# Mutating a minibinder against histidinol phosphate phosphatase

The starting design was an 81-residue helical minibinder, docked mainly through its first two helices against histidinol phosphate phosphatase from Chloroflexota.

Target sequence: MDEGRRAHVSAVSDLKDAVLLTSELNTLAHYGRAEAWQRLVDATCIQRTWGDAYGYALVATGRAEIMVDPITEVWDCDPLPVTLEEAGGTFTDWRGRPTIYGGEAIATNGMLFEQVMGLVAGTRRAGQRGQTGL

Starting binder: SHFYRLIFALFFRAFAKALRKGDEERFEKEVKNLADLFGLDEDFAKKMVEKFKEARKKYNVDDIREAYKDFRKFFEKYFNQ

A model of the two together, with the target as the first chain:
């Protein structure tokens, strides 16, 4: 392995310039995240569905900024957090906790982490935990 | 190292999710994209697809841990030269 070759996230620091990714558009509504997704869409420049793993690859290599998945399995995510963090980014659940056990995941370039969390907080559906109407 | 772990993580995520869904076409697309992104050759990509086909015949969703072991052995063999 070439230790001199290190992936690095992008330095994009404004959501309006960000590329937003997800694996499958239909899962966002199915798992109660349609409103959070729409807030992310409204704030970002480009939105794409390029692949289940490829999206995380694009974030880790600085070619995109945000990857969200509203449903994950532990085996699917097991090695991702460390490698995203080593690239300078973040891998968390949708509450910002760095875990693979959350059943959902968000990867960012780090620069945008707080802005992303601000848009997804409390967002399952009306009547779910969190601030109503958020 | 960082690069090895990143590549492994990404290929495993593609492999595991596609195996669980039974979606060979999705896996082939992701392998091509990941291999192109990281400069991995077509022989590696073909062998990854062959491993996926073997796993689909050998394992079901309850066997993901065994599929992971087979996947890791193949991956380590390629990257340990």
């Amino acid at each position: 392995m070439d230790e001199g070759r290190r992936a690095h996230v992008s330095a994009v620091s404004d959501l309006k310039d960000a590329v937003l990714l997800t694996s499958e558009l239909n899962t966002l509504a199915h798992y109660g995240r349609a409103e959070a997704w729409q807030r992310l869409v409204d704030a970002t420049c480009i939105q794409r569905t390029w692949g289940d793993a490829y999206g995380y690859a694009l974030v880790a290599t600085g070619r995109a900024e945000i990857m969200v998945d509203p449903i994950t399995e532990v085996w699917d995510c097991d090695p991702l957090p460390v490698t995203l963090e080593e690239a300078g980014g973040t891998f968390t659940d949708w509450r910002g906790r760095p875990t693979i056990y959350g059943g959902e995941a968000i990867a960012t370039n780090g620069m945008l982490f707080e802005q992303v969390m601000g848009l997804v907080a409390g967002t399952r559906r009306a009547g779910q935990r969190g601030q109503t109407g958020l | 190292s960082h690069f090895y772990r990143l590549i492994f993580a990404l290929f495993f995520r593609a492999f595991a999710k596609a195996l669980r869904k039974g979606d060979e076409e999705r896996f082939e697309k992701e392998v091509k994209n990941l291999a192109d992104l990281f400069g991995l050759d077509e022989d590696f990509a073909k062998k990854m697809v062959e491993k996926f086909k073997e796993a689909r015949k050998k394992y079901n969703v309850d066997d993901i841990r065994e599929a992971y072991k087979d996947f890791r052995k193949f991956f380590e063999k390629y990257f340990n030269q």

In binder helix 1, Leu6, Ala9 and Leu10 covered a largely nonpolar target surface that included Ala57, Ala60, Pro79 and Leu80. Further along, Arg13, Lys17 and Arg20 formed salt bridges with the target's Asp69, Asp52 and Asp76, respectively. Helix 2 gathered around the target's Tyr54 and Ala57, while helix 4 reached its Trp75.

All structures and binding effects here were computed, not measured. Each round was compared with the parent sequence, meaning the best design up to that point.

## Round 1: A9E/L10M

Relative to the parent sequence, A9E/L10M greatly weakened the predicted association, leaving no reliable docked model. Binder Ala9 had rested against the target's Pro79 and Leu80, and Leu10 against its Tyr56 and Ala57. Burying a carboxylate on that nonpolar surface was plausibly costly, though methionine may have contributed too.

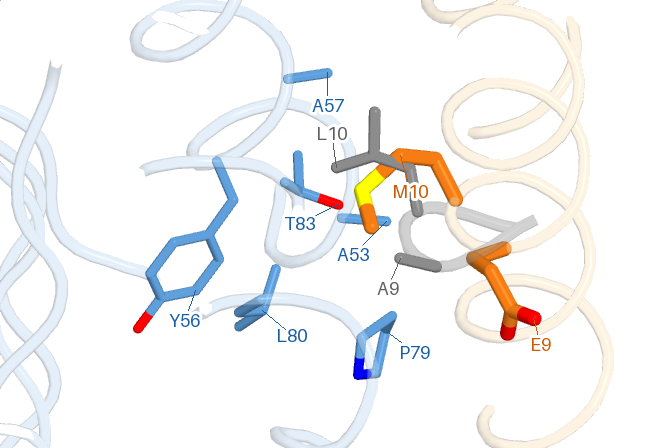
A9E/L10M near target Tyr56, Ala57, Pro79 and Leu80, with old side chains gray, new ones orange and target residues blue. Throughout, dashed lines are the polar contacts of just the one model drawn; some don't hold up in repeat predictions, and the text doesn't count them.

## Round 2: R13Y/L34S/R65K

R13Y/L34S/R65K made for a far worse predicted binder, with no trustworthy placement. Binder Arg13 had hydrogen-bonded to the target's Asp52 backbone and paired with its Asp69. Leu34 had covered target Tyr54, whereas Arg65 only grazed Trp75. A rigid ring at 13 or lost hydrophobic cover at 34 could each explain the result.

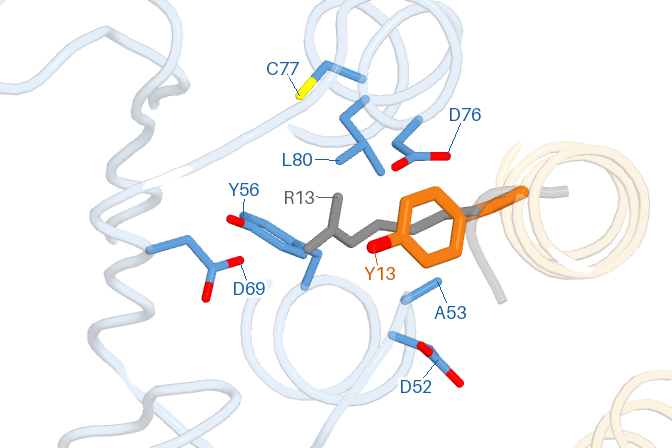
R13Y among target Asp52, Tyr56, Asp69 and Asp76.

## Round 3: H2Q/F3R

H2Q/F3R yielded a binder predicted to grip more firmly, and both mutations were kept. Like the histidine, binder Gln2 hydrogen-bonded to the target's Ala7 backbone, and it also bonded to the backbone of Glu86. Binder Phe3 had leaned on target Arg5, which Arg3 hardly reached. These contacts did not clearly explain the gain.

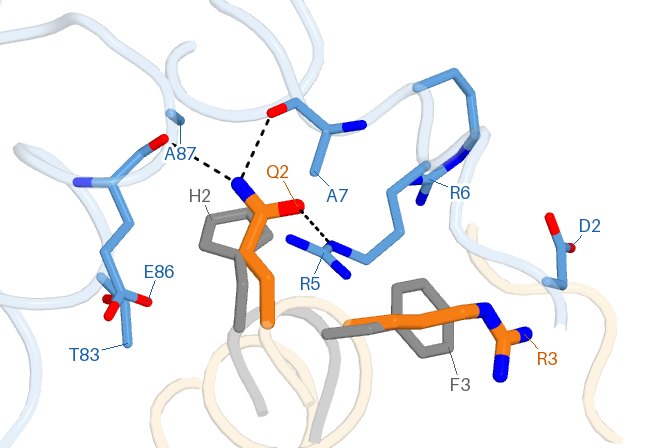
H2Q/F3R beside target Arg5, Arg6, Ala7 and Glu86.

## Round 4: F12V

The predicted effect of F12V was an improvement, so it joined the parent sequence. Binder Phe12 had pressed against target Trp75, while valine only brushed it. Meanwhile, binder Ala9 gained contact with target Leu80, and Arg13 gained a hydrogen bond to Ser23 and a salt bridge to Asp76. Removing the ring may have let helix 1 settle better.

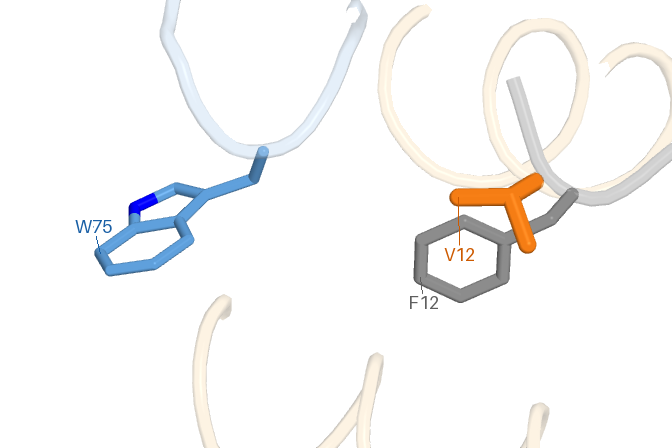
F12V next to target Trp75.

## Round 5: R13D

R13D sharply weakened the modelled association, and no dependable complex emerged. Binder Arg13 had sat against the target's Asp52 and bridged to its Asp69 and Asp76. Aspartate put a negative charge beside that acidic cluster, making repulsion a likely cause.

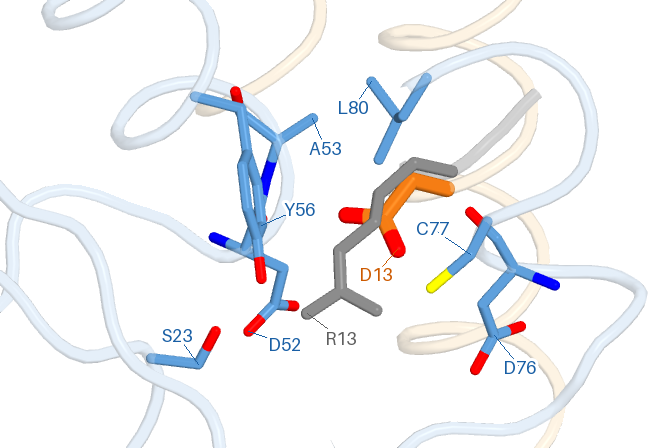
R13D laid onto the earlier design's pose, near target Ser23, Asp52 and Asp76.

## Round 6: R5N/R26E/N33D

R5N/R26E/N33D made for a much poorer predicted binder whose position was uncertain. Binder Arg5 had paired with target Glu86, Arg26 with Glu24 and Asp52, and Asn33 had touched Tyr54. Every mutation made the binder more negative against an acidic site. The reversal at 26 looked especially suspect, but was not tested alone.

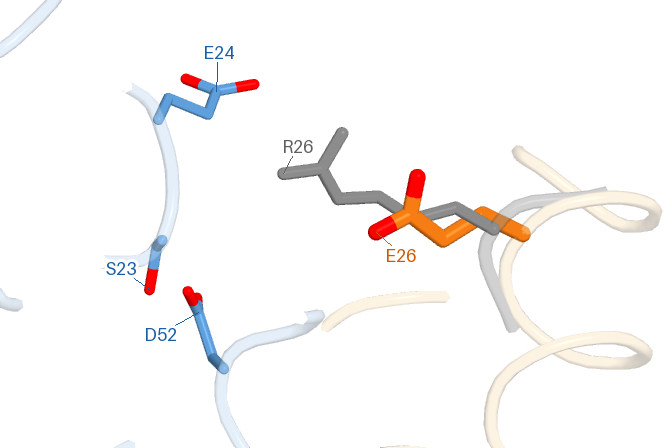
R26E facing target Ser23, Glu24 and Asp52.

## Round 7: L10F/K17A/I64H

L10F/K17A/I64H gave a looser predicted grip than the parent sequence. Binder Phe10 reached further than leucine, to the target's Ala60, Leu80, Thr83 and Leu84, while binder Leu6 lost Ala60. Ala17 gave up the lysine's salt bridge to target Glu24, and His64 kept the contact with Trp75. Crowding or lost charge pairing may have outweighed the extra nonpolar contact.

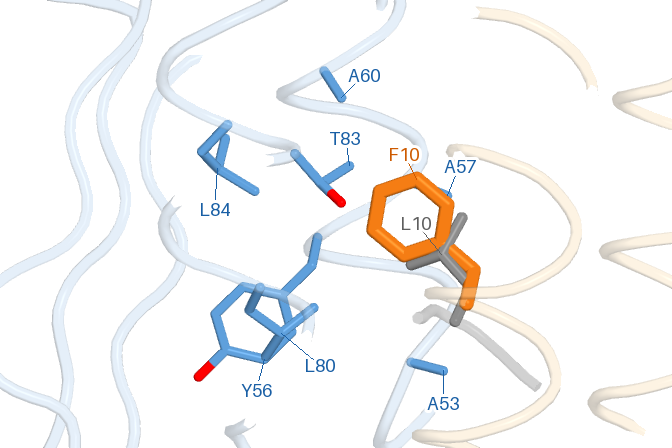
L10F among target Tyr56, Ala57, Ala60, Leu80, Thr83 and Leu84.

## Round 8: L6Y/L37Y

The computed effect of L6Y/L37Y was a large reduction in binding, with no credible docking. Binder Leu6 had fitted against the target's Ala60 and Thr83, and Leu37 against its Tyr54, Ala57 and Arg63. One or both sites probably lacked room for a bulky ring with a polar tip.

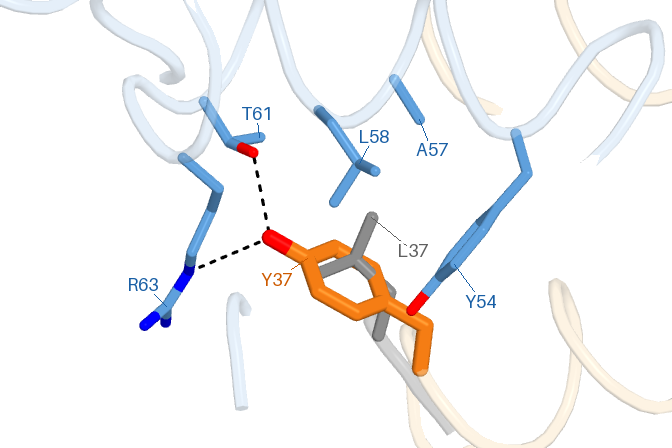
L37Y near target Tyr54, Ala57, Leu58, Thr61 and Arg63.

## Round 9: L6V/E30A

L6V/E30A severely weakened the predicted association, again leaving the arrangement unresolved. Binder Glu30 had hydrogen-bonded to the target backbone at Asp52, Ala53 and Tyr54, which an alanine side chain cannot do. Valine at binder position 6 is shorter than leucine and less comfortable in a helix. Either change could have been responsible.

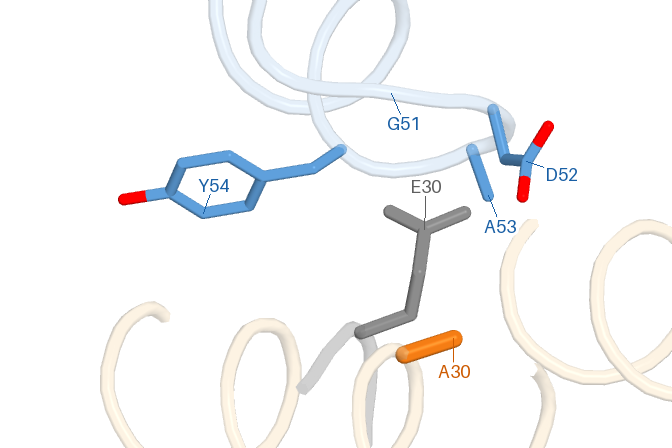
E30A beside target Gly51, Asp52, Ala53 and Tyr54.

## Round 10: E28R/Y68R

E28R/Y68R made for a better predicted binder and became the parent sequence. Binder Tyr68 had only skimmed target Asp78, whereas arginine formed a salt bridge with it and lay against Trp75. That suits a long side chain with a charged tip. Binder position 28 had no steady target contact before or after, although its added positive charge may have helped at a distance.

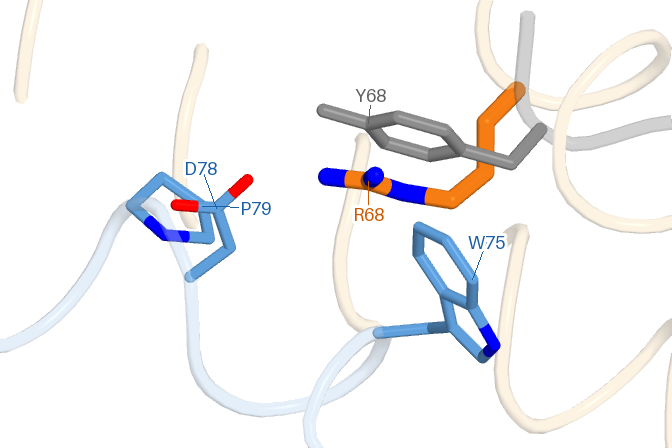
Y68R near target Trp75, Asp78 and Pro79.

## Round 11: E30Q

E30Q yielded a binder predicted to hold about as firmly, and it was not adopted here. Binder Gln30 kept the backbone hydrogen bonds to target Ala53 and Tyr54, and swapped the one to Asp52 for Gly51. The like-charge encounter with Asp52 disappeared, but so did binder Lys17's salt bridge to it, perhaps cancelling the benefit.

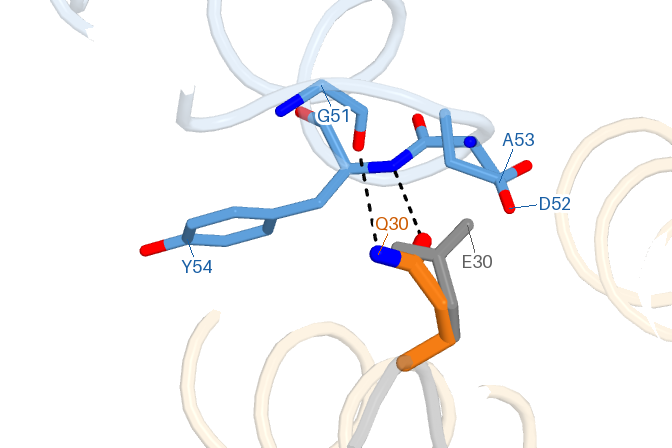
E30Q alongside target Gly51, Asp52, Ala53 and Tyr54.

## Round 12: L10A/R13A/E30Q

The predicted effect of L10A/R13A/E30Q was an improvement, and all three mutations were carried forward. Binder Ala10 made only slight contact where leucine had met target Tyr56 and Ala57. Ala13 gave up salt bridges to target Asp52 and Asp69 and sat against Pro79 and Leu80. Gln30 bonded as before, and binder Ala16 gained contact with target Trp75.

Since E30Q alone had been neutral, the alanines probably mattered, perhaps by letting the helix sit closer. Evidently position 13 did not need a positive charge in this setting.

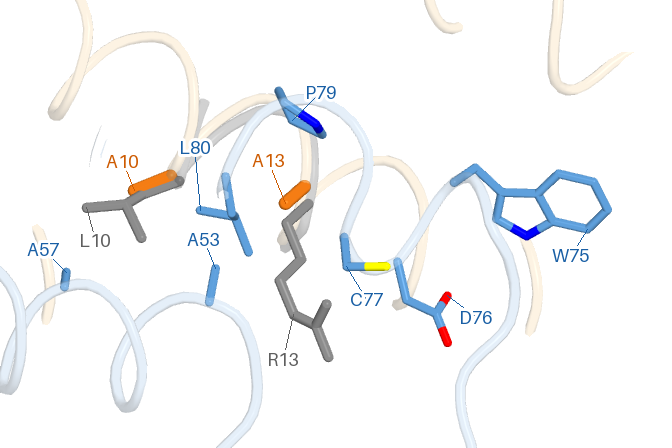
L10A and R13A facing target Ala53, Ala57, Pro79 and Leu80.

## Round 13: Q2N/A13L/A14V

Q2N/A13L/A14V weakened the predicted association. Binder Asn2 kept the hydrogen bond to the target's Ala7 backbone, and Val14, like alanine, scarcely met Ala53. Leu13 added contacts with target Ala53 and Asp76, but the binder's Leu6, Ala16 and Arg20 lost Thr83, Trp75 and Glu73, respectively. That pattern suggested added bulk was propping helix 1 away.

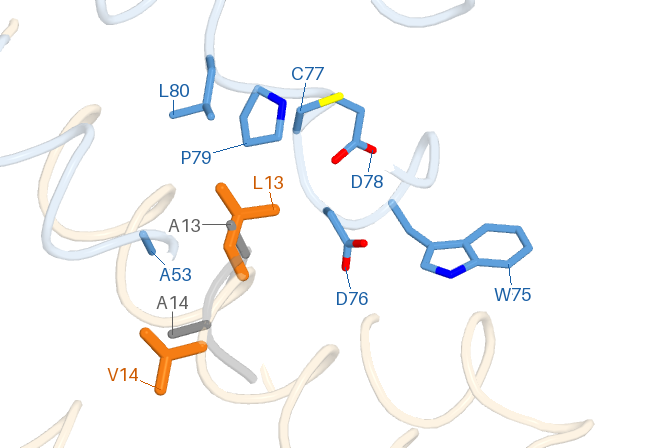
A13L/A14V near target Ala53, Asp76, Pro79 and Leu80.

## Round 14: Q2N/K17R/N33L

Q2N/K17R/N33L made for an essentially unchanged predicted binder, so the parent sequence stayed. Binder Arg17 kept lysine's salt bridge to target Asp52, added others to Asp69 and Asp76, and hydrogen-bonded to Ser23. Asn2 and Leu33 preserved their predecessors' contacts, while binder Phe38 lost target Thr61. The cost of stripping water from charged groups may have offset the new pairings.

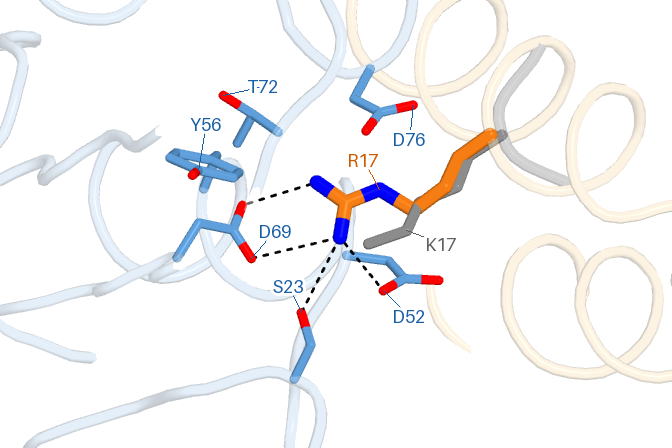
K17R among target Ser23, Asp52, Asp69 and Asp76.

## Round 15: Q2E

Q2E left the modelled grip about as firm as before and was not kept. Binder Glu2 gained a salt bridge to target Arg6, but lost the Ala7 backbone hydrogen bond and brought like charge near Glu86. It looked like an even trade.

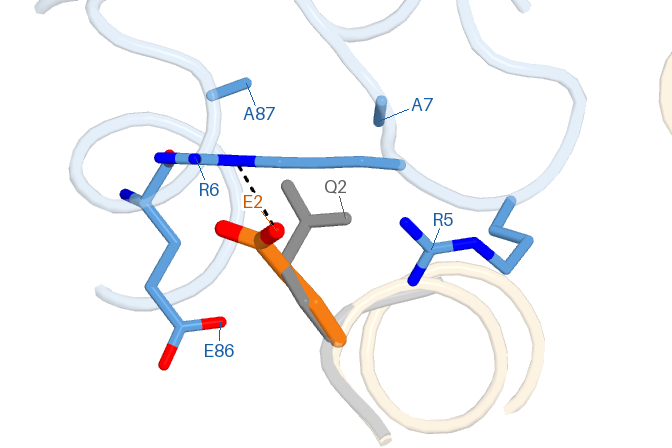
Q2E near target Arg6, Ala7 and Glu86.

## Round 16: A10T/N33Y

The predicted effect of A10T/N33Y was neutral, and neither mutation was retained. Binder Thr10 made fuller contact with target Ala57 than alanine had, and Tyr33 lay against Tyr54 as asparagine had. Binder Arg3 gained a salt bridge to target Asp2, while Phe38 lost Thr61. Both substitutions appeared tolerated.

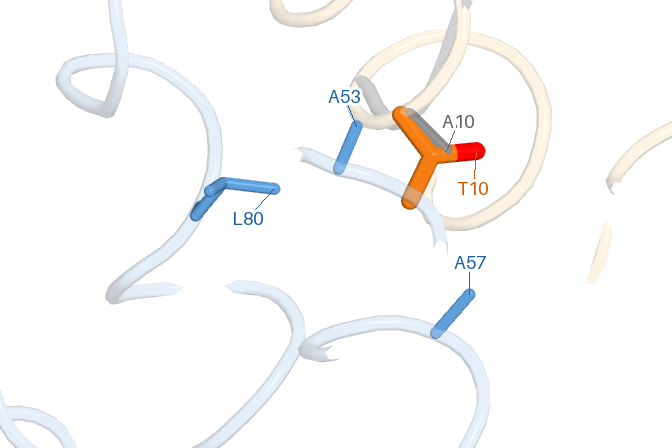
A10T facing target Ala53, Ala57 and Leu80.

## Round 17: Q2N/A13L/N33L

Q2N/A13L/N33L weakened the computed association. Binder Asn2 and Leu33 kept the existing contacts. Leu13 reached target Ala53 and Asp76 but left Pro79, and binder Ala16 again lost target Trp75. Because Q2N and N33L had been tolerated alongside K17R, and both designs with A13L did worse, the leucine was the likeliest cause.

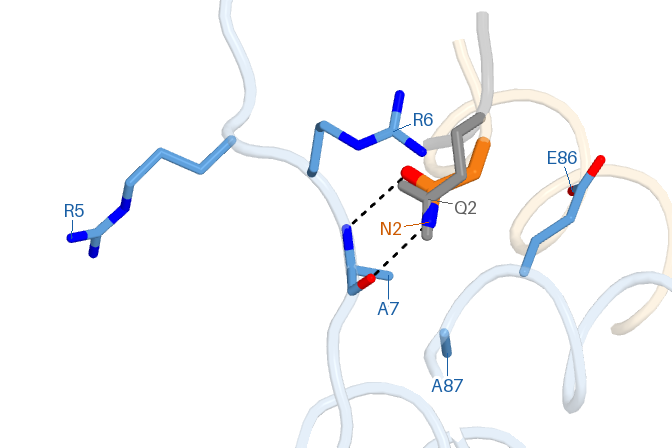
Q2N beside target Arg6, Ala7 and Glu86.

## Round 18: R5G

R5G made for a roughly unchanged predicted binder and was not adopted. Binder Arg5's salt bridge to target Glu86 vanished, and glycine only grazed Thr83. Binder Arg3 picked up target Asp2, while Phe38 lost Thr61. The original bridge seemed dispensable, or the new one compensated.

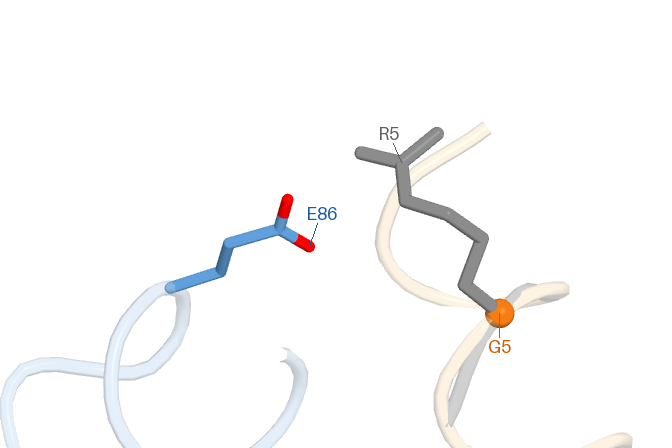
R5G near target Glu86.

## The best design and what the target wants

The best design came from round 12 and carried H2Q/F3R/L10A/F12V/R13A/E28R/E30Q/Y68R. It was predicted to bind far better than the start, with a confidently modelled interface.

Final binder: SQRYRLIFAAFVAAFAKALRKGDEERFRKQVKNLADLFGLDEDFAKKMVEKFKEARKKYNVDDIREARKDFRKFFEKYFNQ

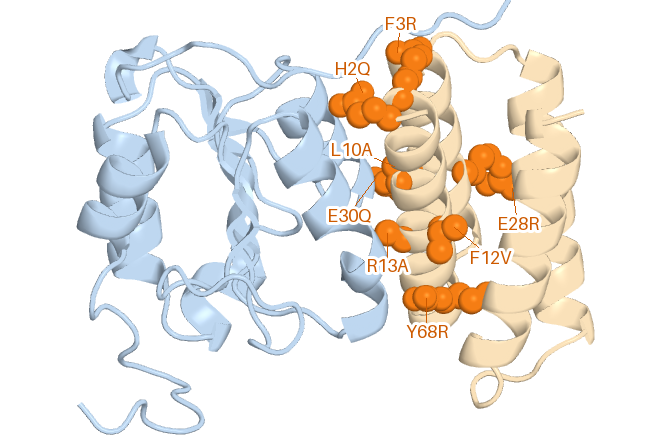
The final complex, with the target pale blue, the binder pale orange and side chains that differ from the start as orange spheres.

The predictions favored a compact face on binder helix 1: alanine at 9 and 13 against the target's Pro79 and Leu80, alanine or threonine at 10, and valine over phenylalanine at 12. Binder Leu6, Leu34, Leu37 and Phe38 supplied the larger nonpolar contacts, across the target's Tyr54, Ala57, Leu58, Ala60, Thr61 and Thr83. Designs replacing any of those leucines fared badly, though always with multiple mutations.

Around that core, the favored designs set positive charge against the target's acids: binder Lys17 or Arg17 at Asp52, Arg20 at Asp76, Arg26 at Glu24 and Asp52, and Arg68 at Asp78. Binder position 30 suited glutamine or glutamate, both able to hydrogen-bond to the backbone around target Ala53 and Tyr54. Binder positions 2, 5 and 33 were more forgiving.

The predictions argued against aspartate at binder position 13 and, less directly, against leucine there, acids at 9 or 26, and aromatic rings at 6, 10 or 37. Extra contacts did not reliably help, and the best-scoring combination paired small side chains at the center with charge complementarity around them.